The site on this target, a threonine transporter, posed a problem of mixed chemistry: a binder had to cover exposed phenylalanine and leucine side chains while accommodating the charged and hydroxyl groups around them. Every structure and outcome below was computed, and no affinity was measured.

Target sequence: MNNKIFNTEFEMSLRLLLVLSLSKNKNRTLDDLVTADFISNYSKEIGLSDSNLHGDNEFSFSEFSARRLLAQGAIKNLVLENMIKVSYSKDGFQYFISNRGQTLCSSLTSDYATEYRIYAKKALTYMDSKNDKELLNLFGQAASKSLWKE

Starting binder sequence: MTREEFREIAKKVLKDVGLSEEELEEFVDLKYKNFEKLRDNMNEEDEKKYVKRVASFGKDAVILLKAIEEDR

Here is the predicted structure of the unmutated complex.
């Protein structure tokens, strides 16, 4: 498949750029970004909203791992194109939006982008209210439910 | 919803971004397959919302691609 603008990695780039635009005062790790995007897509299953943005109703760890792999590629491309910047810390690489990235996000006024921002803002607020242990428990519970459906 | 109905709705949403007919067909081929996997869970109103939402994200993708191409 050679569609450069409608593939899942490029679309992940758009979502992660939007997440970072909402997180101006805090650098985020790759895992933070994957978590925020995951929560945004599965808000109904974790009780944050009445519906899911993409219509998917099933959680699985294989989908989480696949999203992390896509996010690695998306982040690499966003850094290379100067849409986001990277810093390093004891927790590893952390990312934040560039001025160019902020300007681009200001032009993203579609219905999808508007709705995604609503879900992503809730996700970031939820994540910032939890510690690492609480977040790991949440994902462990979701993974257990997915495994038992088989 | 038929593929032709899906295409016409997507075309209207995407009309301002300058896609060729070939690019529009590639979009529809990819996104209609995903739609078919989910359609059993959608009524007619949900189907229209789905295609409009997916196409609007496509507009965002074109905006990002054009911004990237301006630096090259």
């Amino acid at each position: 498949m050679n569609n450069k603008i409608f593939n899942t990695e490029f679309e992940m780039s758009l979502r992660l750029l939007l997440v970072l635009s909402l997180s101006k005062n805090k650098n985020r790790t790759l895992d933070d970004l994957v978590t925020a995007d995951f929560i945004s897509n599965y808000s109904k299953e974790i009780g944050l909203s009445d519906s899911n943005l993409h219509g998917d109703n099933e959680f699985s760890f294989s989908e989480f791992s696949a999203r992390r792999l896509l996010a690695q590629g998306a982040i690499k491309n966003l850094v290379l194109e100067n849409m986001i910047k990277v810093s390093y810390s004891k927790d590893g690489f952390q990312y934040f939006i560039s001025n160019r990235g902020q300007t681009l996000c200001s032009s993203l006024t579609s219905d999808y982008a508007t709705e995604y921002r609503i879900y992503a803002k809730k996700a970031l607020t939820y994540m910032d209210s939890k510690n690492d242990k609480e977040l790991l428990n949440l994902f462990g519970q979701a993974a257990s439910k997915s495994l038992w459906k088989e | 919803m038929t593929r032709e109905e899906f295409r016409e709705i997507a075309k209207k949403v995407l009309k301002d971004v300058g896609l060729s007919e070939e690019e529009l067909e590639e979009f529809v081929d990819l996104k209609y397959k995903n739609f078919e996997k989910l359609r059993d869970n959608m009524n007619e109103e949900d189907e229209k919302k789905y295609v409009k939402r997916v196409a609007s994200f496509g507009k965002d993708a074109v905006i990002l691609l054009k911004a990237i191409e301006e630096d090259r």

At the start, the binder's third helix lay across target F10, L14, L104, L108 and Y112, with salt bridges to target E115 and R100 at either end. Its second helix met target F6 and E11. Each variant was built from the best design so far and compared with it.

L30A/A61Q/I63D made little difference to predicted binding. Binder A30 lost hold of target F6, Q61 touched target F10 and E11 instead of I5 and F10, and D63 only grazed target L108, which the isoleucine had covered. Those nonpolar contacts seemed dispensable in this combination. The starting design stayed.

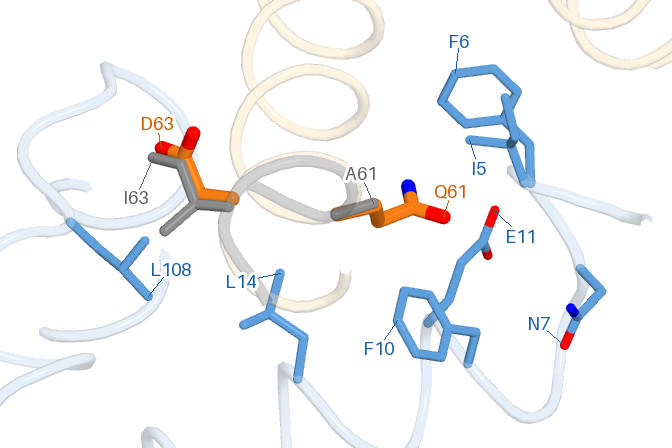
A61Q and I63D near target F10, E11 and L108, with old side chains in gray, new ones in orange and target residues in blue. Only one of the repeated predictions is pictured each time, with dashes for its possible hydrogen bonds; some don't hold up in repeat predictions, and the text doesn't count them.

The bottom line on D60P/L65A was far poorer predicted binding. Binder D60 had hydrogen-bonded to target S110 while resting against L14 and L108, and binder L65 had covered target I5 and F10. The variant could not be placed reliably. Proline tends to disrupt a helix and alanine offers little nonpolar surface, so either swap could have been responsible.

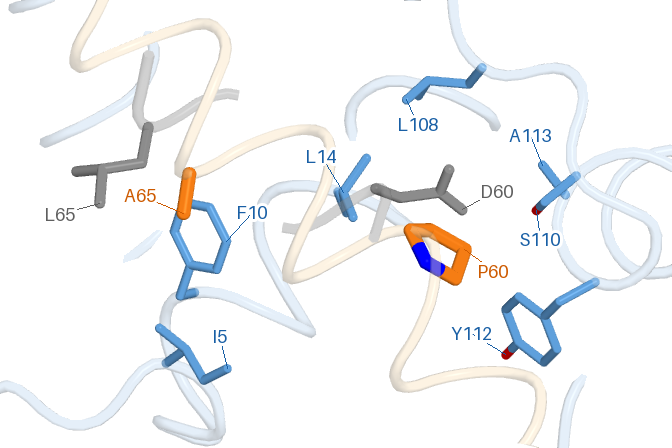
D60P and L65A with target I5, F10, L14, L108 and S110.

With E26Q/D60S, the binder was predicted to grip the target far worse, and its position became uncertain. Binder E26 had only brushed target N3, making position 60 the likelier cause. Serine can form hydrogen bonds, but it is shorter than aspartate and uncharged, and may have been a poor partner for target S110.

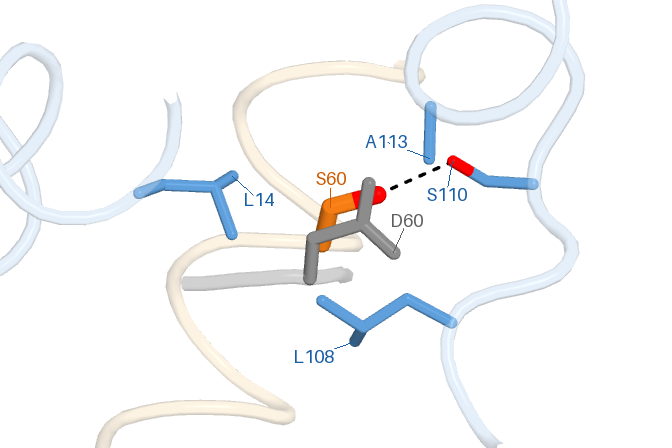
D60S beside target L14, L108 and S110.

The L30A/F57Y/D60S variant was expected to bind far less avidly than the best design so far. No dependable pose emerged. Binder F57 had lain against target E11, L14 and Y112, where an added hydroxyl might not fit. However, L30A had been tolerated earlier, and replacing D60 was the common thread in the setbacks, so suspicion fell mainly there.

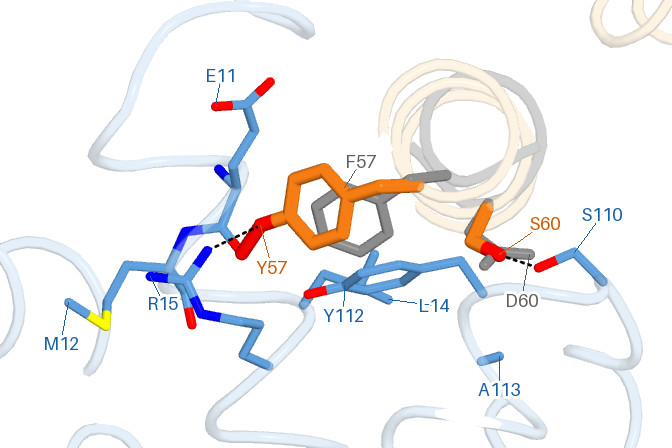
F57Y and D60S among target E11, L14, S110 and Y112.

E23L/K31E improved predicted binding. Binder L23 only skimmed target I5 and F6, while E31 traded a salt bridge with target E11 for a nearby like charge. Neither change explained the gain. Elsewhere, binder L30, L38 and I63 picked up target N7, H54 and S107, respectively, and binder L65 left target F10, suggesting a small repositioning. Both swaps were carried forward.

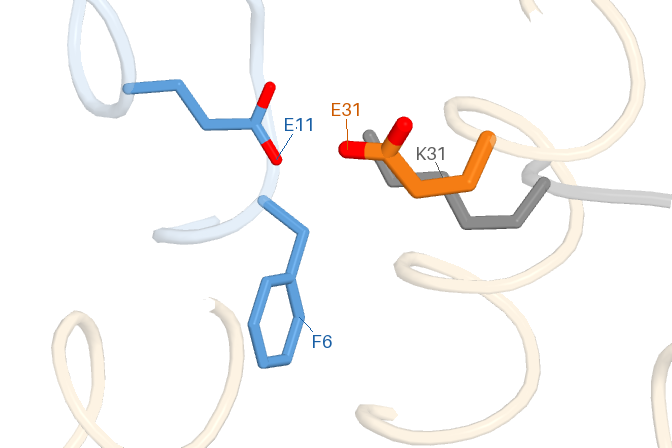
K31E next to target F6 and E11.

For L19E/N41T/L64R, the result was much poorer predicted binding. Binder E19 gave up target F6, and T41 lost a hydrogen bond to the backbone of target D56. Binder R64 still lay against target F10, L14 and L104, adding a hydrogen bond to S13 and a salt bridge to E81. These may not have repaid the cost of burying a charge in a nonpolar pocket, though the other losses could also have mattered.

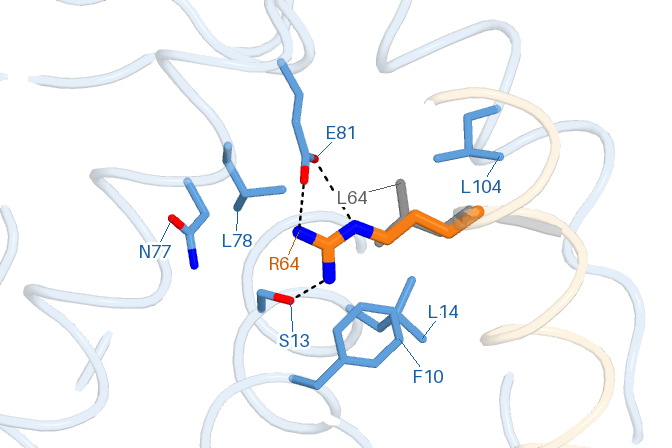
L64R among target F10, S13, L14, E81 and L104.

With E26V/L30I/R53K, the modelled grip was about the same. Binder V26 touched target N3 and F6 instead of K4, and I30 kept F6 but lost N7. Binder K53 preserved arginine's salt bridge to target E115 and its hydrogen bond to the backbone of target L53, suggesting that either positive side chain could serve. The swaps were not kept.

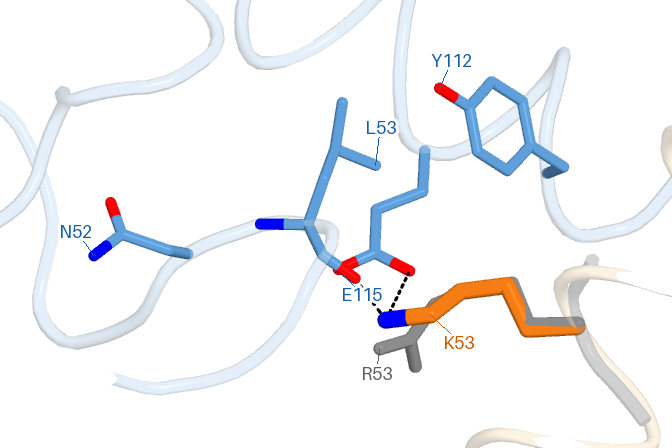
R53K with target L53, Y112 and E115.

The E26V/L30Y/I68N variant was predicted to bind much less avidly. It had no trustworthy pose, and E26V had just been tolerated, which pointed toward the other swaps. Tyrosine may have crowded target F6 and N7, where binder L30 had sat. Asparagine at binder position 68 would also have replaced isoleucine's nonpolar cover over target F10 with a polar amide.

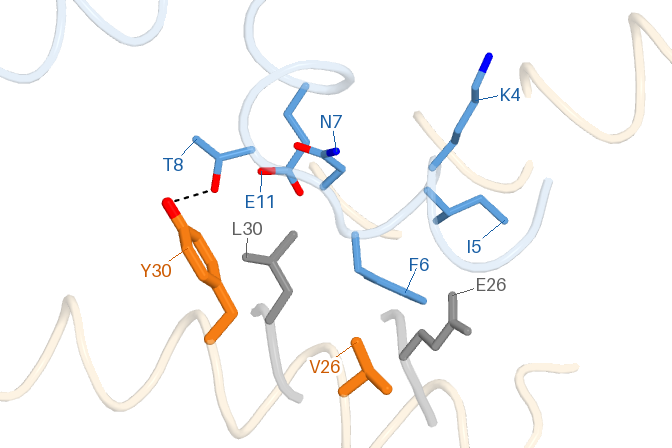
L30Y and E26V near target K4, F6 and N7.

E26Q/D71F/R72L left predicted binding essentially unmoved. Binder Q26 hydrogen-bonded to the backbone of target N3, I5 and F6. Binder F71 stayed against target R100 without the salt bridge, and L72 lost the bridge to target E81. Gains and losses may have cancelled, or these peripheral interactions may have been worth little. The best design so far stood.

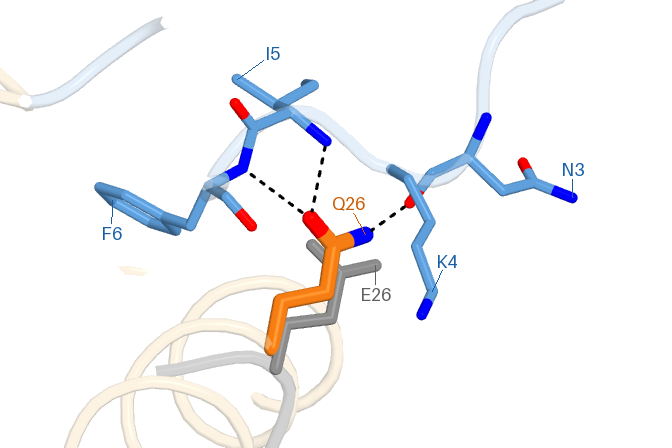
E26Q alongside target N3, K4, I5 and F6.

E31Y/F57Q/A61L came out with improved predicted binding. Binder Y31 replaced the like charge near target E11 with a hydrogen bond and laid its ring against target F6. Binder Q57 gave up target L14 and R15 but hydrogen-bonded to Y112, while binder L61 extended alanine's contacts with target F6 and F10 to E11 and L14. Leucine plausibly filled the nonpolar center while tyrosine and glutamine suited its polar rim, though no swap was isolated. All three were carried forward.

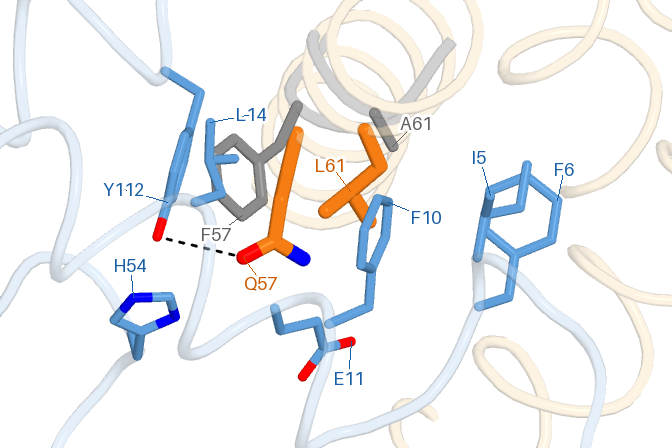
F57Q and A61L with target F6, F10, E11, L14 and Y112.

With S56I/G58Q/R72K, the predicted grip was far worse, and the binder's placement was unresolved. Binder S56 had sat close to target S110, D111 and Y112, hydrogen-bonding to them, and binder G58 had just brushed target F6. Larger side chains may not have fitted at one or both positions. R72K retained the positive charge that had paired with target E81 and seemed a less likely cause.

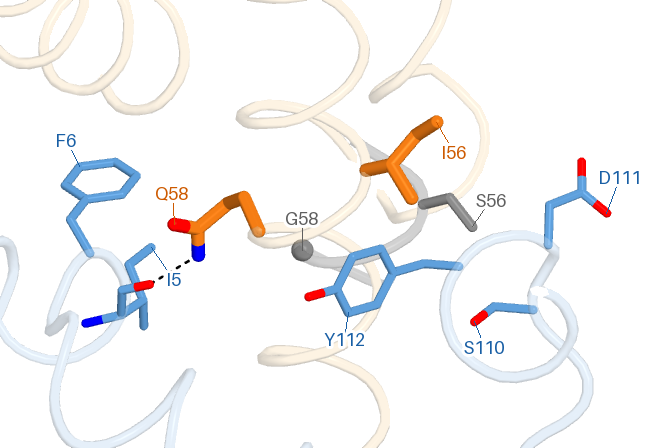
S56I and G58Q near target F6, S110, D111 and Y112.

The L30V/S56A/L64M variant was expected to bind more avidly than the best design so far. Binder V30 kept target F6. Binder A56 remained against target Y112 without serine's hydrogen bonds, suggesting that small size mattered more there than a hydroxyl. Binder M64 retained target F10, L14 and L104 and also reached S13, perhaps because a flexible, uncharged chain followed the pocket better. The swaps were carried forward together, their separate contributions unknown.

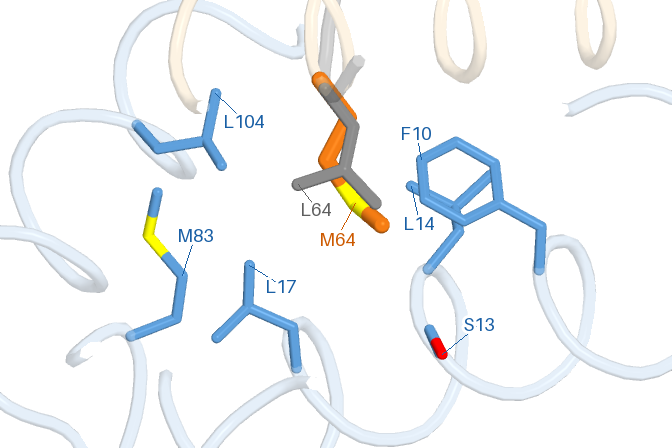
L64M among target F10, S13, L14 and L104.

Q57R/I63S/A67D did not appreciably shift predicted binding. Binder R57 gained a salt bridge to target E11, but lost the hydrogen bond to Y112 and approached the like charge of target R15. Binder S63 drew back from target L108, and D67 formed a salt bridge with target R100. The added ion pairs brought no net benefit and were not kept.

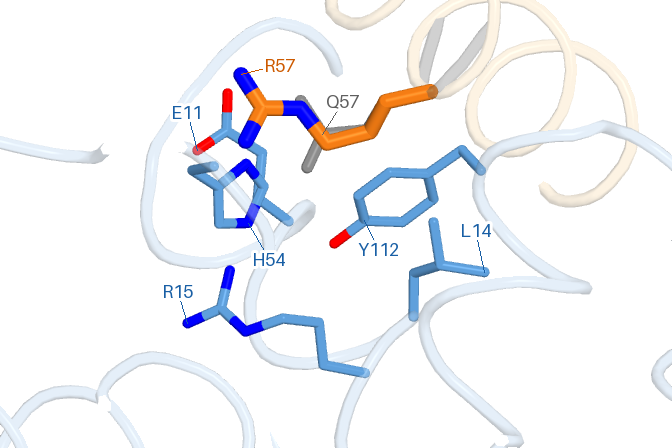
Q57R with target E11, R15 and Y112.

The bottom line on L23M/Y31S/V62L was poorer predicted binding. Binder M23 moved from target F6 to I5, S31 lost tyrosine's contacts with F6 and E11, and binder V30 also slipped off F6. Binder L62 made fuller contact with target I5 and F6, but apparently did not make up for the second helix's losses.

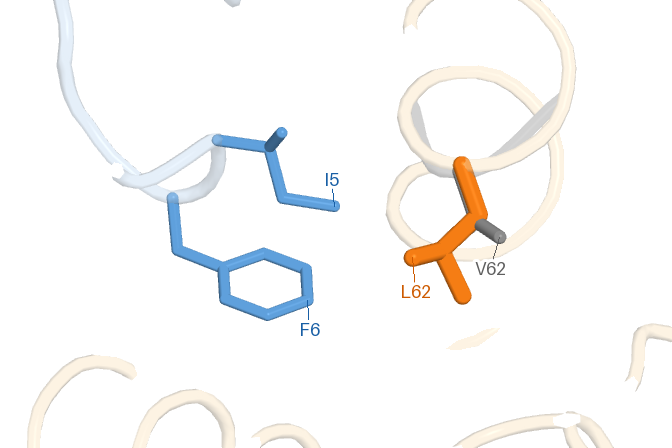
V62L against target I5 and F6.

With E26M/N41I, the computed grip was about the same. Binder M26 touched target F6 as glutamate had, and I41 found target N52 from a loop position with no stable contact beforehand. Extra nonpolar surface at these margins seemed to add little, and neither swap was kept.

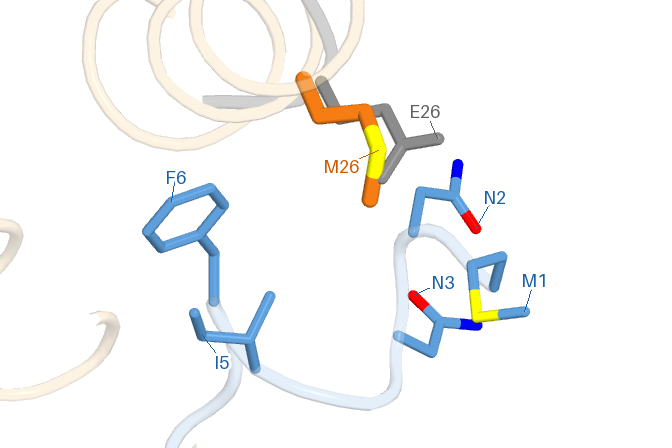
E26M near target N2, N3, I5 and F6.

The L23V/D60W variant was predicted to bind far less avidly, and no reliable complex was obtained. Valine shortened the binder side chain that had reached target F6. Tryptophan put a large ring where binder D60 had fitted against target L14 and L108 and bonded to S110. This fitted the earlier pattern at position 60, although D60 was never swapped alone.

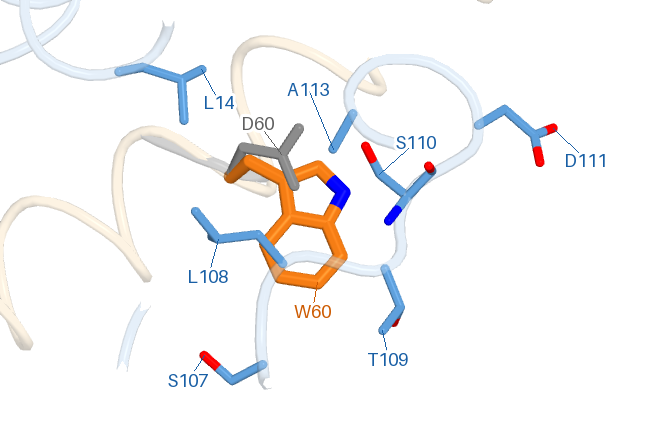
D60W near target L14, L108 and S110, with the variant laid onto the earlier design's pose.

E26F/Q57K/K59T left predicted binding about where it was. Binder F26 moved from target F6 to N2 and N3. Binder K57 exchanged the hydrogen bond to target Y112 for a salt bridge to E11, much as arginine had, and T59 remained at the fringe of target S110. Position 57 appeared to accept several long polar side chains. The best design so far was retained.

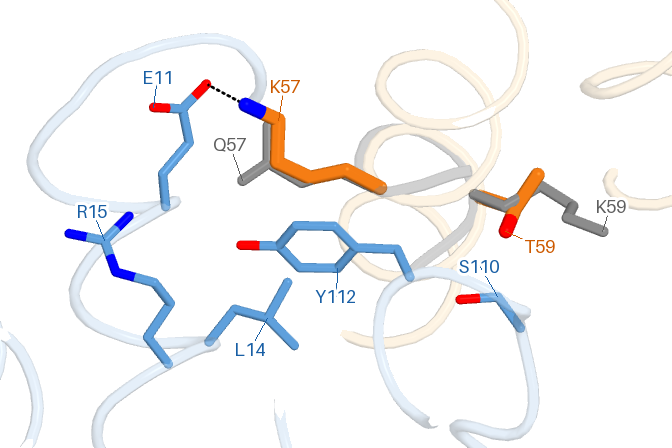
Q57K and K59T with target E11, S110 and Y112.

E26A/Y31S/K59S gave poorer predicted binding. Binder A26 largely withdrew from target F6, and S59 still only grazed target S110. Binder S31 again lost target F6 and E11, and binder V30 again came off F6. Both Y31S variants fell behind, suggesting that serine was too short to do tyrosine's work.

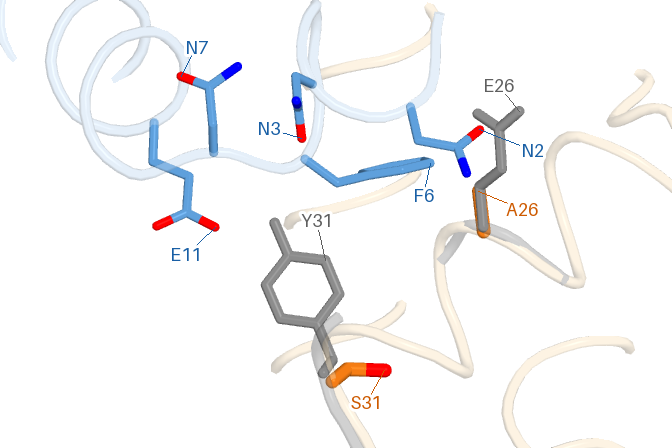
E26A and Y31S near target F6 and E11.

The best design overall came from the L30V/S56A/L64M variant and differed from the start by E23L/L30V/K31Y/S56A/F57Q/A61L/L64M. It had a confidently modelled interface and was predicted to bind far better than the starting design.

Final binder sequence: MTREEFREIAKKVLKDVGLSEELLEEFVDVYYKNFEKLRDNMNEEDEKKYVKRVAAQGKDLVIMLKAIEEDR

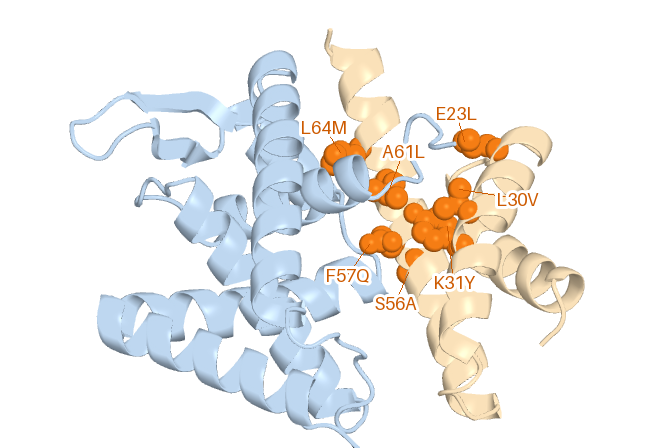
The whole final complex, with the target pale blue, the binder pale orange and side chains that differ from the start as orange spheres.

For this target, the predictions favored a nonpolar center with well-placed polar groups around it. Binder L61, M64 and I68 covered target F10, with L61 and M64 also reaching L14. Binder L23, F27, V30 and Y31 gathered around target F6, and the tyrosine also hydrogen-bonded to E11. The most consistent preference was for aspartate at binder position 60, facing target S110, since every variant that replaced it fared far worse.

Near target Y112, the predictions favored a small residue at binder position 56, accepted a long polar one at 57, and allowed arginine or lysine at 53 to pair with target E115. Binder positions 26, 59, 63 and 71 were more forgiving, and extra salt bridges gave no clear gain. The changes to avoid, all inferred from combined swaps, were replacing D60, shortening Y31, putting a charge at 64, adding bulk at 30, 56 or 58, and stripping nonpolar surface from 65 or 68.